# Reading an antibody interface, swap by swap

The target is a MerR family transcriptional regulator from Desulfovibrionaceae, possibly a single domain of it, and the binder is a 229-residue antibody Fv. Every structure here is modelled, and every verdict rests on a predicted interface score rather than a measured affinity.

Target sequence: MDMEKRAEAQPPSSSKRLVIAQVIEMTGLEETTVLELISLEWVSPVTTGDGHYLFETRDLYRLNKLSRLCKDLDITPTGGSIIVDLLDRVEKLEARIEEMRKLI

Starting design: VH: QVQLVQSGAEVKKPGASVKVSCKASGYNFAAFYTHWVRQAPGQGLEWMGRIGPKPSDTKYAPRLQDRVTMTRDTSTSTVYMELSSLRSEDTAVYYCARLYYGKPSYWGQGTTVTVSS VL: DVVMTQSPLSLPVTLGQPASISCKSSQSLLNEDGLTLLNWFQQRPGQSPRRLIYEASNRISGVPDRFSGSGSGTDFTLKISRVEAEDVGVYYCMQTVTDTSTFGQGTRLEIK

Folding the sequences together gives this model.
Amino acid sequence: MDMEKRAEAQPPSSSKRLVIAQVIEMTGLEETTVLELISLEWVSPVTTGDGHYLFETRDLYRLNKLSRLCKDLDITPTGGSIIVDLLDRVEKLEARIEEMRKLI
Amino acid sequence: QVQLVQSGAEVKKPGASVKVSCKASGYNFAAFYTHWVRQAPGQGLEWMGRIGPKPSDTKYAPRLQDRVTMTRDTSTSTVYMELSSLRSEDTAVYYCARLYYGKPSYWGQGTTVTVSS
Amino acid sequence: DVVMTQSPLSLPVTLGQPASISCKSSQSLLNEDGLTLLNWFQQRPGQSPRRLIYEASNRISGVPDRFSGSGSGTDFTLKISRVEAEDVGVYYCMQTVTDTSTFGQGTRLEIK
């Protein structure tokens, strides 16, 4: 399947948000894994009243990192989610250090 | 299998409160929204509200928001709907339901609440 | 609030003939992500409702293909190509575009 078909499996024409079917297709994560991450508040998509989950680009980025870590390290989504959180924190701290260095 | 089982029928006096429970099984309850819908005898469906994974996911119909409270207990996979200051017009069958895009809807069996003097 | 208006409210139909139910909303049901958030439900006598159609035109798995939904914006239609005895009941449209969902009044389908 080409990337254009995967990207257009229910695409919003003018939105950056993605439905869960697109997220599953693009990340390779199982639906049950994505739903579990929602229940843990690790990812917090916006919902519609009929049960669509609408994910932002940053959610997709984090979910892709999780998927790659789980595959590469052969670990559970729980372990991968902790690693992604730690990597995000390291990234934020490095950005703050760089900002502080510019003030000197 | 996905299943929603509600508490039994209730008879109440005007001015009282009622609390209906809805126990979920067969799915990751914590991830999903639960809706409450009521139906007065011979009348149509009225959406009452929804409750979901986050506190901000709880929304009530404007007409009922001063009298309805929805809570959930993830450890028992149970949602509660409490309606206060009951009136005879609140006599209805109360349903809980799970809606998930593209998938079959699942409904409880309904709980009859009768408000009579 | 989004008002949902159905017509007709009562629909007697001969077995094997088509049926058509209209639903109109007081505002567009197209959200900012390009989703048309209109659902159709069926309630058979004595039963809990069940969803037939999501996003105006998509059938839920297990719903017979004689049911179809169409429309956009504010005007929507549910069609049954050949009414069967099991189709007796009340049909509701429901919008989910806003935080507070609303149902139409219902259309009672009966066999003449």

Numbering runs sequentially along each chain. Antibody residues carry a VH or VL label, and unlabelled residues belong to the target.

The starting design gathers around the target's Gly49–Asp50 turn and its flanking strands. VH Tyr33 and VH His35 hydrogen-bond to Thr47 and the Gly49 backbone, respectively, while VH Tyr101 pairs its backbone with that of Asp50. VH Phe32 and VH Tyr100 reach a helical surface at Leu35 and Glu31. In the light chain, VL Glu32 and VL Asp33 form salt bridges with Arg17.

Each step makes one or more swaps in the best design so far, called the template, and is judged against it.

## 1. VH p.Arg50Ser, VL p.Asp33Trp and VL p.Gly34Tyr

Together, these swaps are predicted to weaken binding greatly. In the template, VL Asp33 pairs with Arg17 and hydrogen-bonds to Ser15, while VH Arg50 grazes Thr48 and Gly49, and VL Gly34 brushes Pro12. The variant has no reliable pose. Lost charge pairing and added bulk in CDR-L1 are both plausible causes.

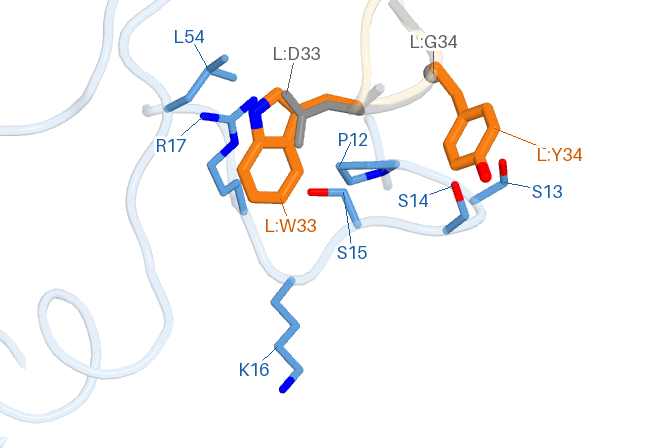
VL p.Asp33Trp and VL p.Gly34Tyr overlaid on the template's pose near Pro12 through Arg17, with old side chains gray, new ones orange and target residues blue. Dashes in these pictures mark polar contacts in a single prediction; the text goes by what most predictions agree on, which may be fewer bonds.

## 2. VL p.Asn58Lys

This swap is computed to be favorable and enters the template. Neither asparagine nor lysine at this CDR-L2 position keeps a lasting hold on the target, so the contacts do not explain the gain.

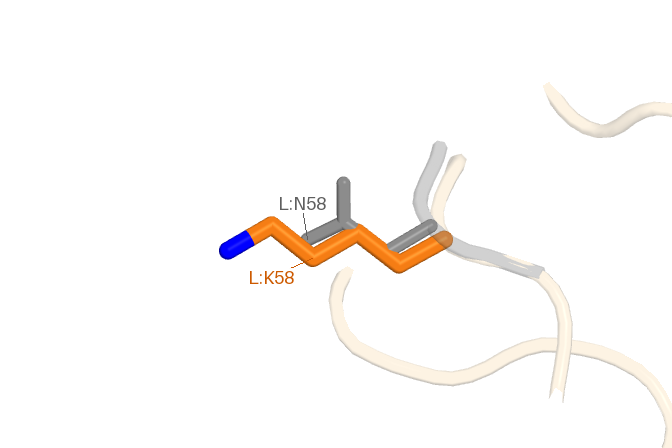
VL p.Asn58Lys, with no target residue close enough to draw.

## 3. VH p.Asn28Asp and VL p.Ser101Phe

The pair is far inferior by the score. VH Asn28 skims Leu35, Glu36 and Ser39, and VL Ser101 just reaches Gly49. The variant cannot be placed with confidence, but aspartate might repel Glu36, or phenylalanine might crowd the turn.

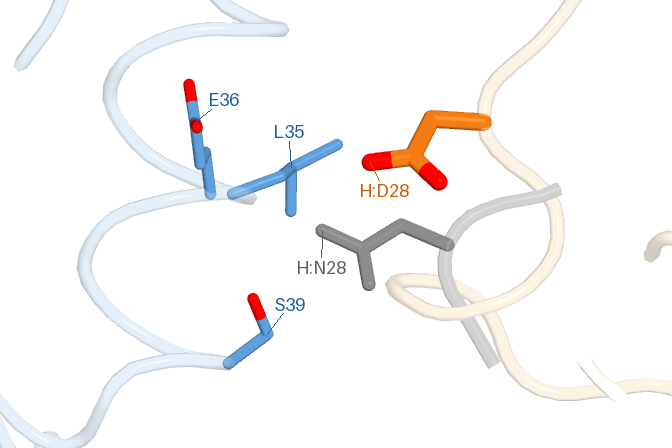
VH p.Asn28Asp beside Leu35, Glu36 and Ser39.

## 4. VL p.Asp33Tyr

Tyrosine here is predicted to weaken binding sharply. The template's aspartate packs against Arg17 and Leu54, engaging both the charge and the backbone of the arginine. No dependable pose emerges for the neutral ring, which suggests that this site suits a small acidic residue.

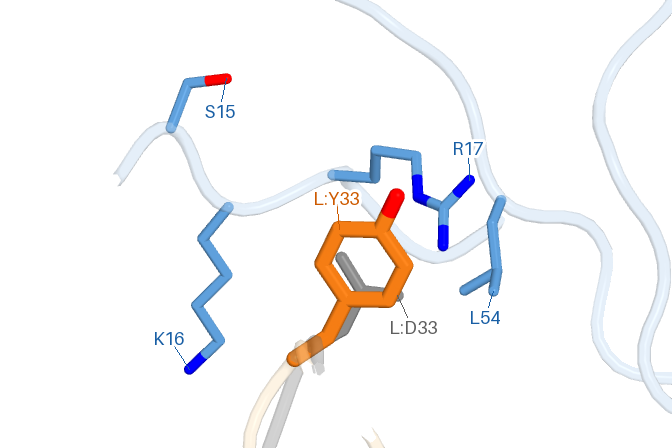
VL p.Asp33Tyr overlaid on the template's pose near Ser15, Lys16, Arg17 and Leu54.

## 5. VL p.Leu37His

The swap is computed to be highly unfavorable. This CDR-L1 leucine rests against Thr48, and with histidine the binding mode becomes uncertain. A flat, polar ring is probably a poor substitute for branched, nonpolar packing.

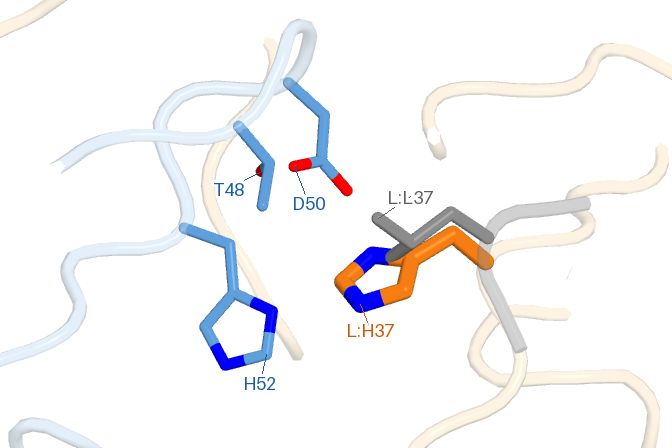
VL p.Leu37His with Thr48, Asp50 and His52.

## 6. VH p.Phe32Trp

By the score, tryptophan is much inferior. The CDR-H1 phenylalanine makes a hydrophobic contact with helical Leu35. Tryptophan is also hydrophobic but may be too large, although there is no trustworthy pose in which to check.

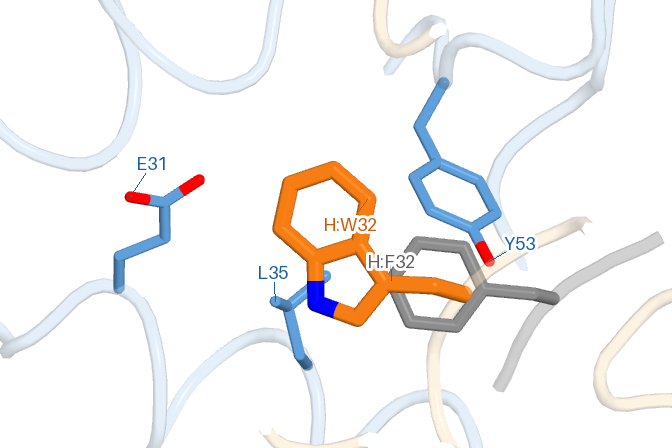
VH p.Phe32Trp near Glu31, Leu35 and Tyr53.

## 7. VH p.Tyr33Arg

Arginine is predicted to weaken binding severely. The tyrosine lies against Thr47, on the strand entering the turn, and the variant finds no convincing placement. A long, charged side chain may be costly to bury there.

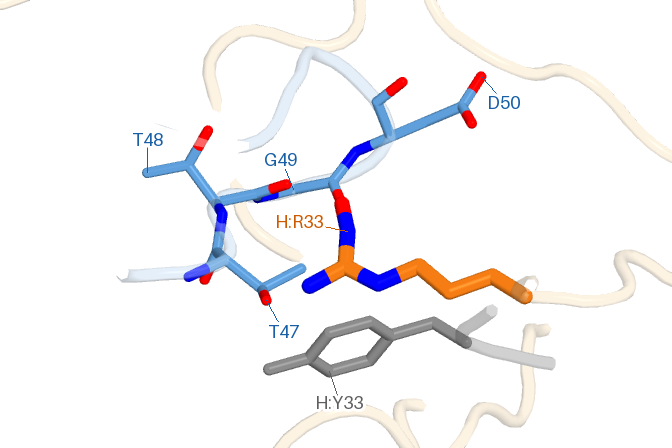
VH p.Tyr33Arg alongside Thr47 through Asp50.

## 8. VH p.Asn28Thr, VH p.Ala31Gly and VH p.Tyr100Phe

This combination is computed to be very unfavorable. VH Asn28 is peripheral, but VH Ala31 packs against Leu35 and Ser39, and VH Tyr100 hydrogen-bonds to Glu31. Glycine removes a methyl group and loosens the backbone, while phenylalanine lacks tyrosine's hydroxyl. With the pose unresolved, the blame cannot be divided.

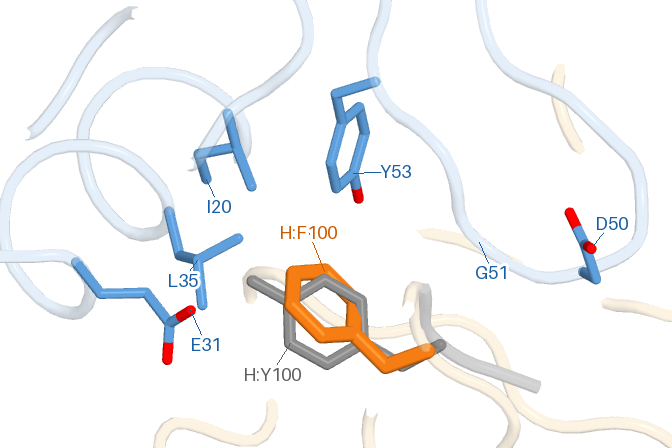
VH p.Tyr100Phe among Ile20, Glu31, Leu35 and Tyr53.

## 9. VH p.Phe29Ile and VH p.Leu99Phe

The variant is superior by the score and becomes the template. VH position 29 has no persistent target contact in either form, and VH position 99 stays against Asp50. Nearby, VH Tyr33 gains a hydrogen bond to the Thr47 backbone and packing with Thr48 and Gly49. Either swap might help indirectly by reseating CDR-H1.

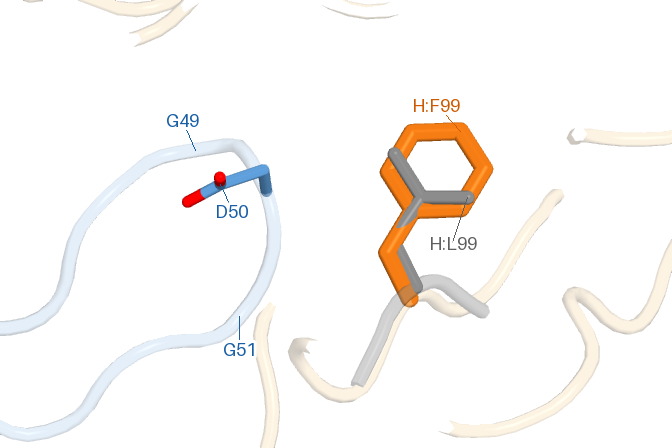
VH p.Leu99Phe next to Gly49, Asp50 and Gly51.

## 10. VL p.Tyr54Val and VL p.Glu55Tyr

These neighboring swaps are predicted to weaken binding substantially. VL Glu55 hydrogen-bonds to His52, which the framework residue VL Tyr54 only brushes. The new pose is unreliable, but losing the histidine's carboxylate partner is a reasonable suspect.

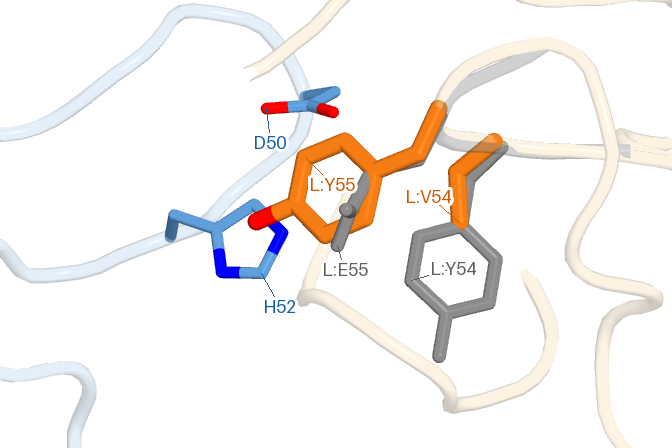
VL p.Tyr54Val and VL p.Glu55Tyr overlaid on the template's pose by Asp50 and His52.

## 11. VH p.Gly102Lys

The swap is computed to be roughly neutral, and the template keeps glycine. Neither residue consistently touches the target from this CDR-H3 position. Hydrogen bonds from VH Tyr101 to the Gly51 backbone and from VL Arg51 to the Asp50 backbone disappear without an evident net cost.

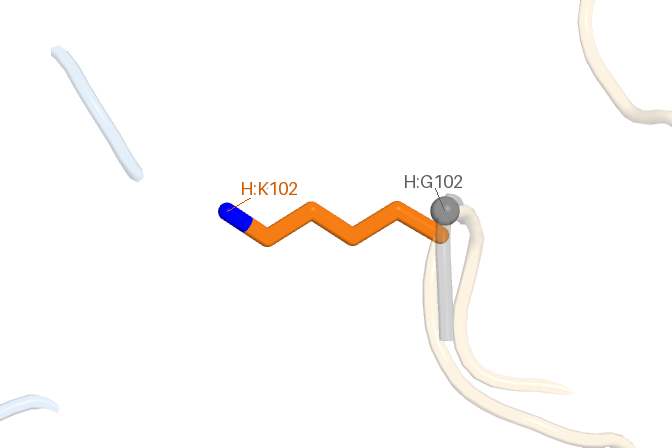
VH p.Gly102Lys, with no target residue within drawing range.

## 12. VH p.Phe32Pro

Proline is far inferior by the score. It gives up the Leu35 packing and only grazes Thr47. VH Asn28 and VH Ala31 lose their hydrogen bonds to Ser39 and Tyr53, respectively, and VH Pro53 leaves Thr47. Proline's constrained backbone probably distorts CDR-H1, spreading the damage.

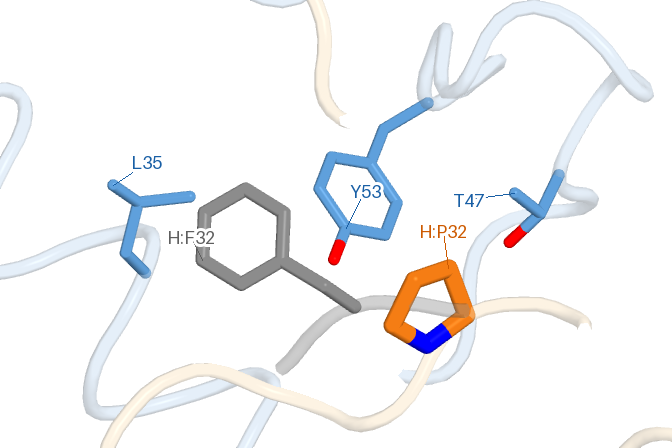
VH p.Phe32Pro with Leu35, Thr47 and Tyr53.

## 13. VH p.Phe32His, VH p.Ser56Asp and VH p.Phe99Leu

This set is computed to be unfavorable. VH His32 trades Leu35 packing for a hydrogen bond to Tyr53, while VH position 56 remains unengaged and VH position 99 keeps Asp50. Elsewhere, VH Lys54 leaves Glu41, VH Tyr101 leaves Ile20, and VL Arg51 loses its bond to Asp50. Steps 6 and 12 cast suspicion on the histidine, though it is not isolated here.

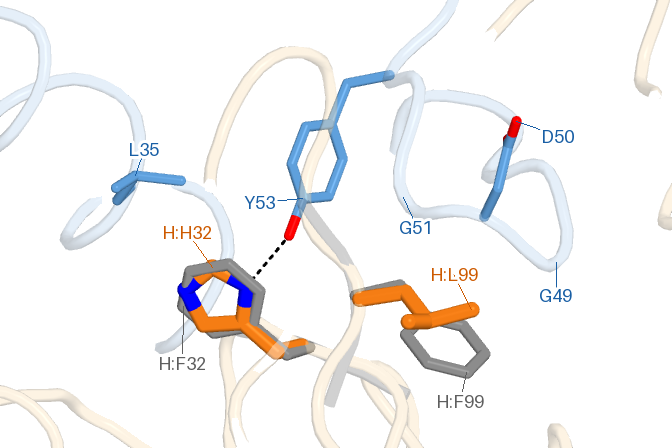
VH p.Phe32His and VH p.Phe99Leu around Leu35, Asp50 and Tyr53.

## 14. VH p.Tyr33Leu, VH p.His35Leu and VH p.Phe99Leu

The three leucines are predicted to strengthen binding, and all enter the template. VH Leu33 keeps packing against Thr47 and Gly49 but drops Thr48 and the Thr47 hydrogen bond. VH Leu35 lets go of Gly49, and VH Leu99, the starting residue restored, still meets Asp50.

Meanwhile, VH Arg50 takes over bonding to the Thr47 backbone and VH Pro53 reaches Ile38, although VL Asp33 loses Leu54. Removing the rings may let CDR-H2 settle closer, but the credit belongs to the set.

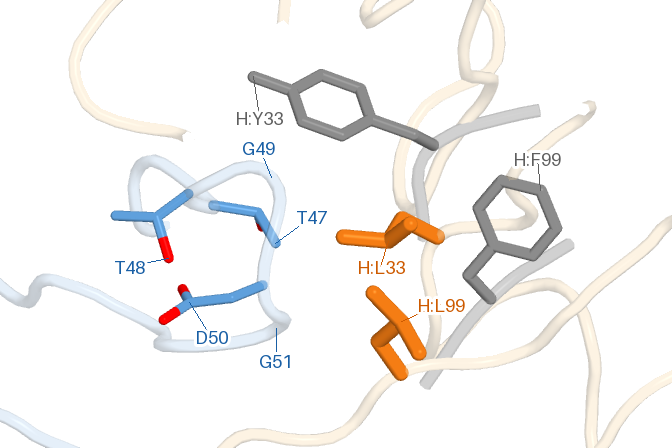
VH p.Tyr33Leu and VH p.Phe99Leu along Thr47 through Gly51.

## 15. VL p.Ser57Gly

Predicted binding is about unchanged, so serine stays. Neither residue makes a sustained target contact from this CDR-L2 position, which fits the flat result.

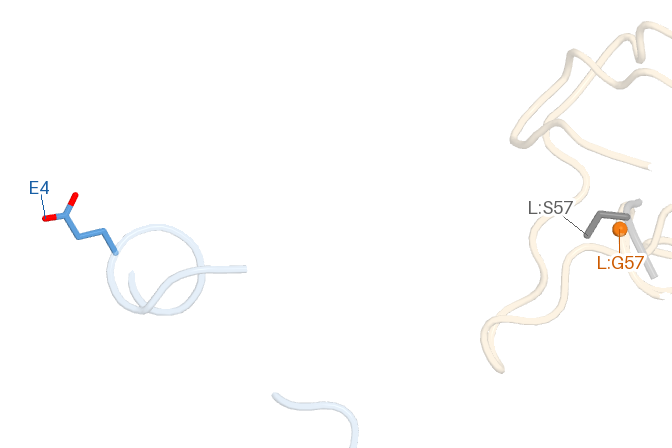
VL p.Ser57Gly with the target's Glu4.

## 16. VL p.Thr96Tyr

The swap is computed to be strongly unfavorable. The CDR-L3 threonine sits against Gly49 and Asp50. Tyrosine extends that packing to Thr48 and His52 and hydrogen-bonds to the histidine, while VH Arg50 gains contacts with Thr48 and Gly49.

However, VH Leu33 shifts from Gly49 to Gly51, VH Ala30 leaves Ser39, and VH Tyr101 loses its backbone bond with Asp50. The ring seems to push the turn out of register, a reminder that extra contacts need not mean a better fit.

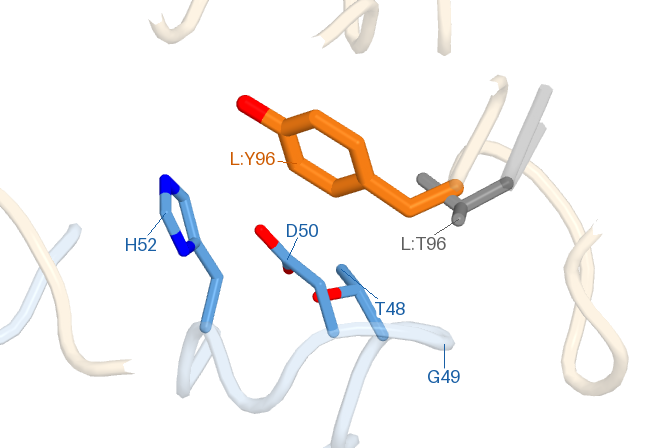
VL p.Thr96Tyr beside Thr48, Gly49, Asp50 and His52.

## 17. VH p.Tyr100Trp

The larger ring is predicted to weaken binding greatly. It keeps the packing with Glu31, Leu35 and Tyr53 and adds Ile20, but forfeits the Glu31 hydrogen bond. VH Tyr101 again loses its Asp50 backbone bond, and VH Lys54 leaves Glu41. Added surface apparently cannot repay those losses.

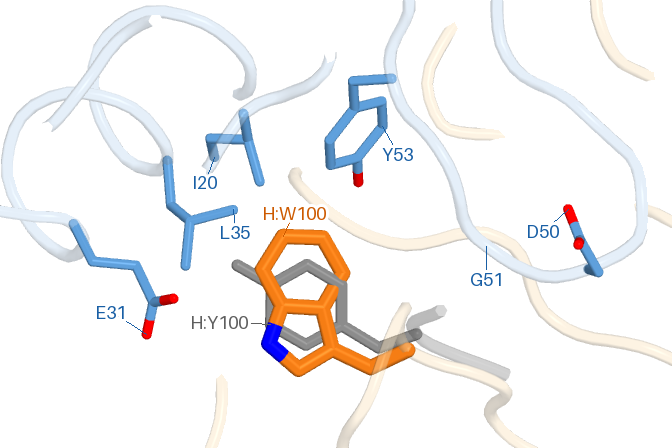
VH p.Tyr100Trp among Ile20, Glu31, Leu35 and Tyr53.

## 18. VH p.Leu33Ser, VL p.Gly34Phe and VL p.Asn39Lys

This variant is inferior by the score. VH Ser33 scarcely reaches Thr47, where leucine covered both Thr47 and Gly49. VL Phe34 picks up Ser14, and VL Lys39 meets Asp50 as asparagine did. VH Arg50 gains Gly49 and VL Asp33 regains Leu54, but VL Leu37 leaves Thr48 and VL Thr96 leaves Asp50. Looser packing around the turn may outweigh the gains.

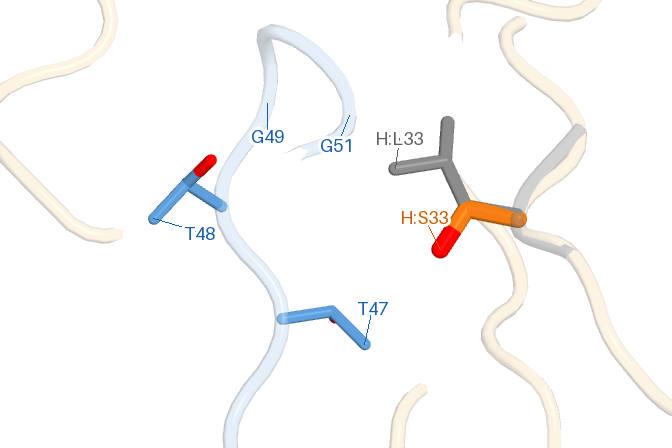
VH p.Leu33Ser near Thr47, Thr48, Gly49 and Gly51.

## The best design and what the target wants

The design from step 14 ranks best. It is far superior to the start by the score, and its interface is predicted with confidence. It carries VH p.Phe29Ile, VH p.Tyr33Leu, VH p.His35Leu and VL p.Asn58Lys.

Final design: VH: QVQLVQSGAEVKKPGASVKVSCKASGYNIAAFLTLWVRQAPGQGLEWMGRIGPKPSDTKYAPRLQDRVTMTRDTSTSTVYMELSSLRSEDTAVYYCARLYYGKPSYWGQGTTVTVSS VL: DVVMTQSPLSLPVTLGQPASISCKSSQSLLNEDGLTLLNWFQQRPGQSPRRLIYEASKRISGVPDRFSGSGSGTDFTLKISRVEAEDVGVYYCMQTVTDTSTFGQGTRLEIK

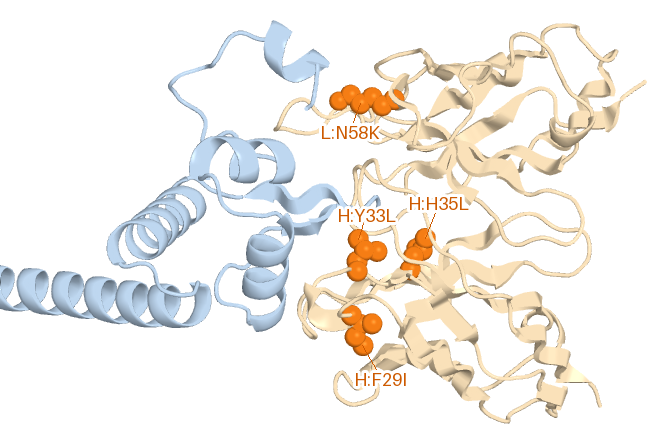
The final complex, with the target pale blue, the binder pale orange and side chains that differ from the start shown as orange spheres.

Around the Thr47–His52 stretch, the predictions favor a snug fit from moderately sized side chains: VH Leu33, VH Leu99, VL Leu37 and VL Thr96. Aromatic residues also appear workable at VH positions 33 and 99. VH Arg50, VH Tyr101 and VL Arg51 hydrogen-bond to the target's backbone here, and VL Glu55 partners His52.

On the helical surface, the predictions favor particular aromatics: VH Phe32 against Leu35, and VH Tyr100 with a hydroxyl for Glu31. At Arg17 they favor an acidic CDR-L1, with the clearest evidence for VL Asp33.

They argue against tryptophan at VH positions 32 and 100, proline at VH position 32, arginine at VH position 33, histidine at VL position 37, and bulky rings at VL positions 33 and 96. New contacts that displace the backbone pairing between VH Tyr101 and Asp50 look like a poor trade.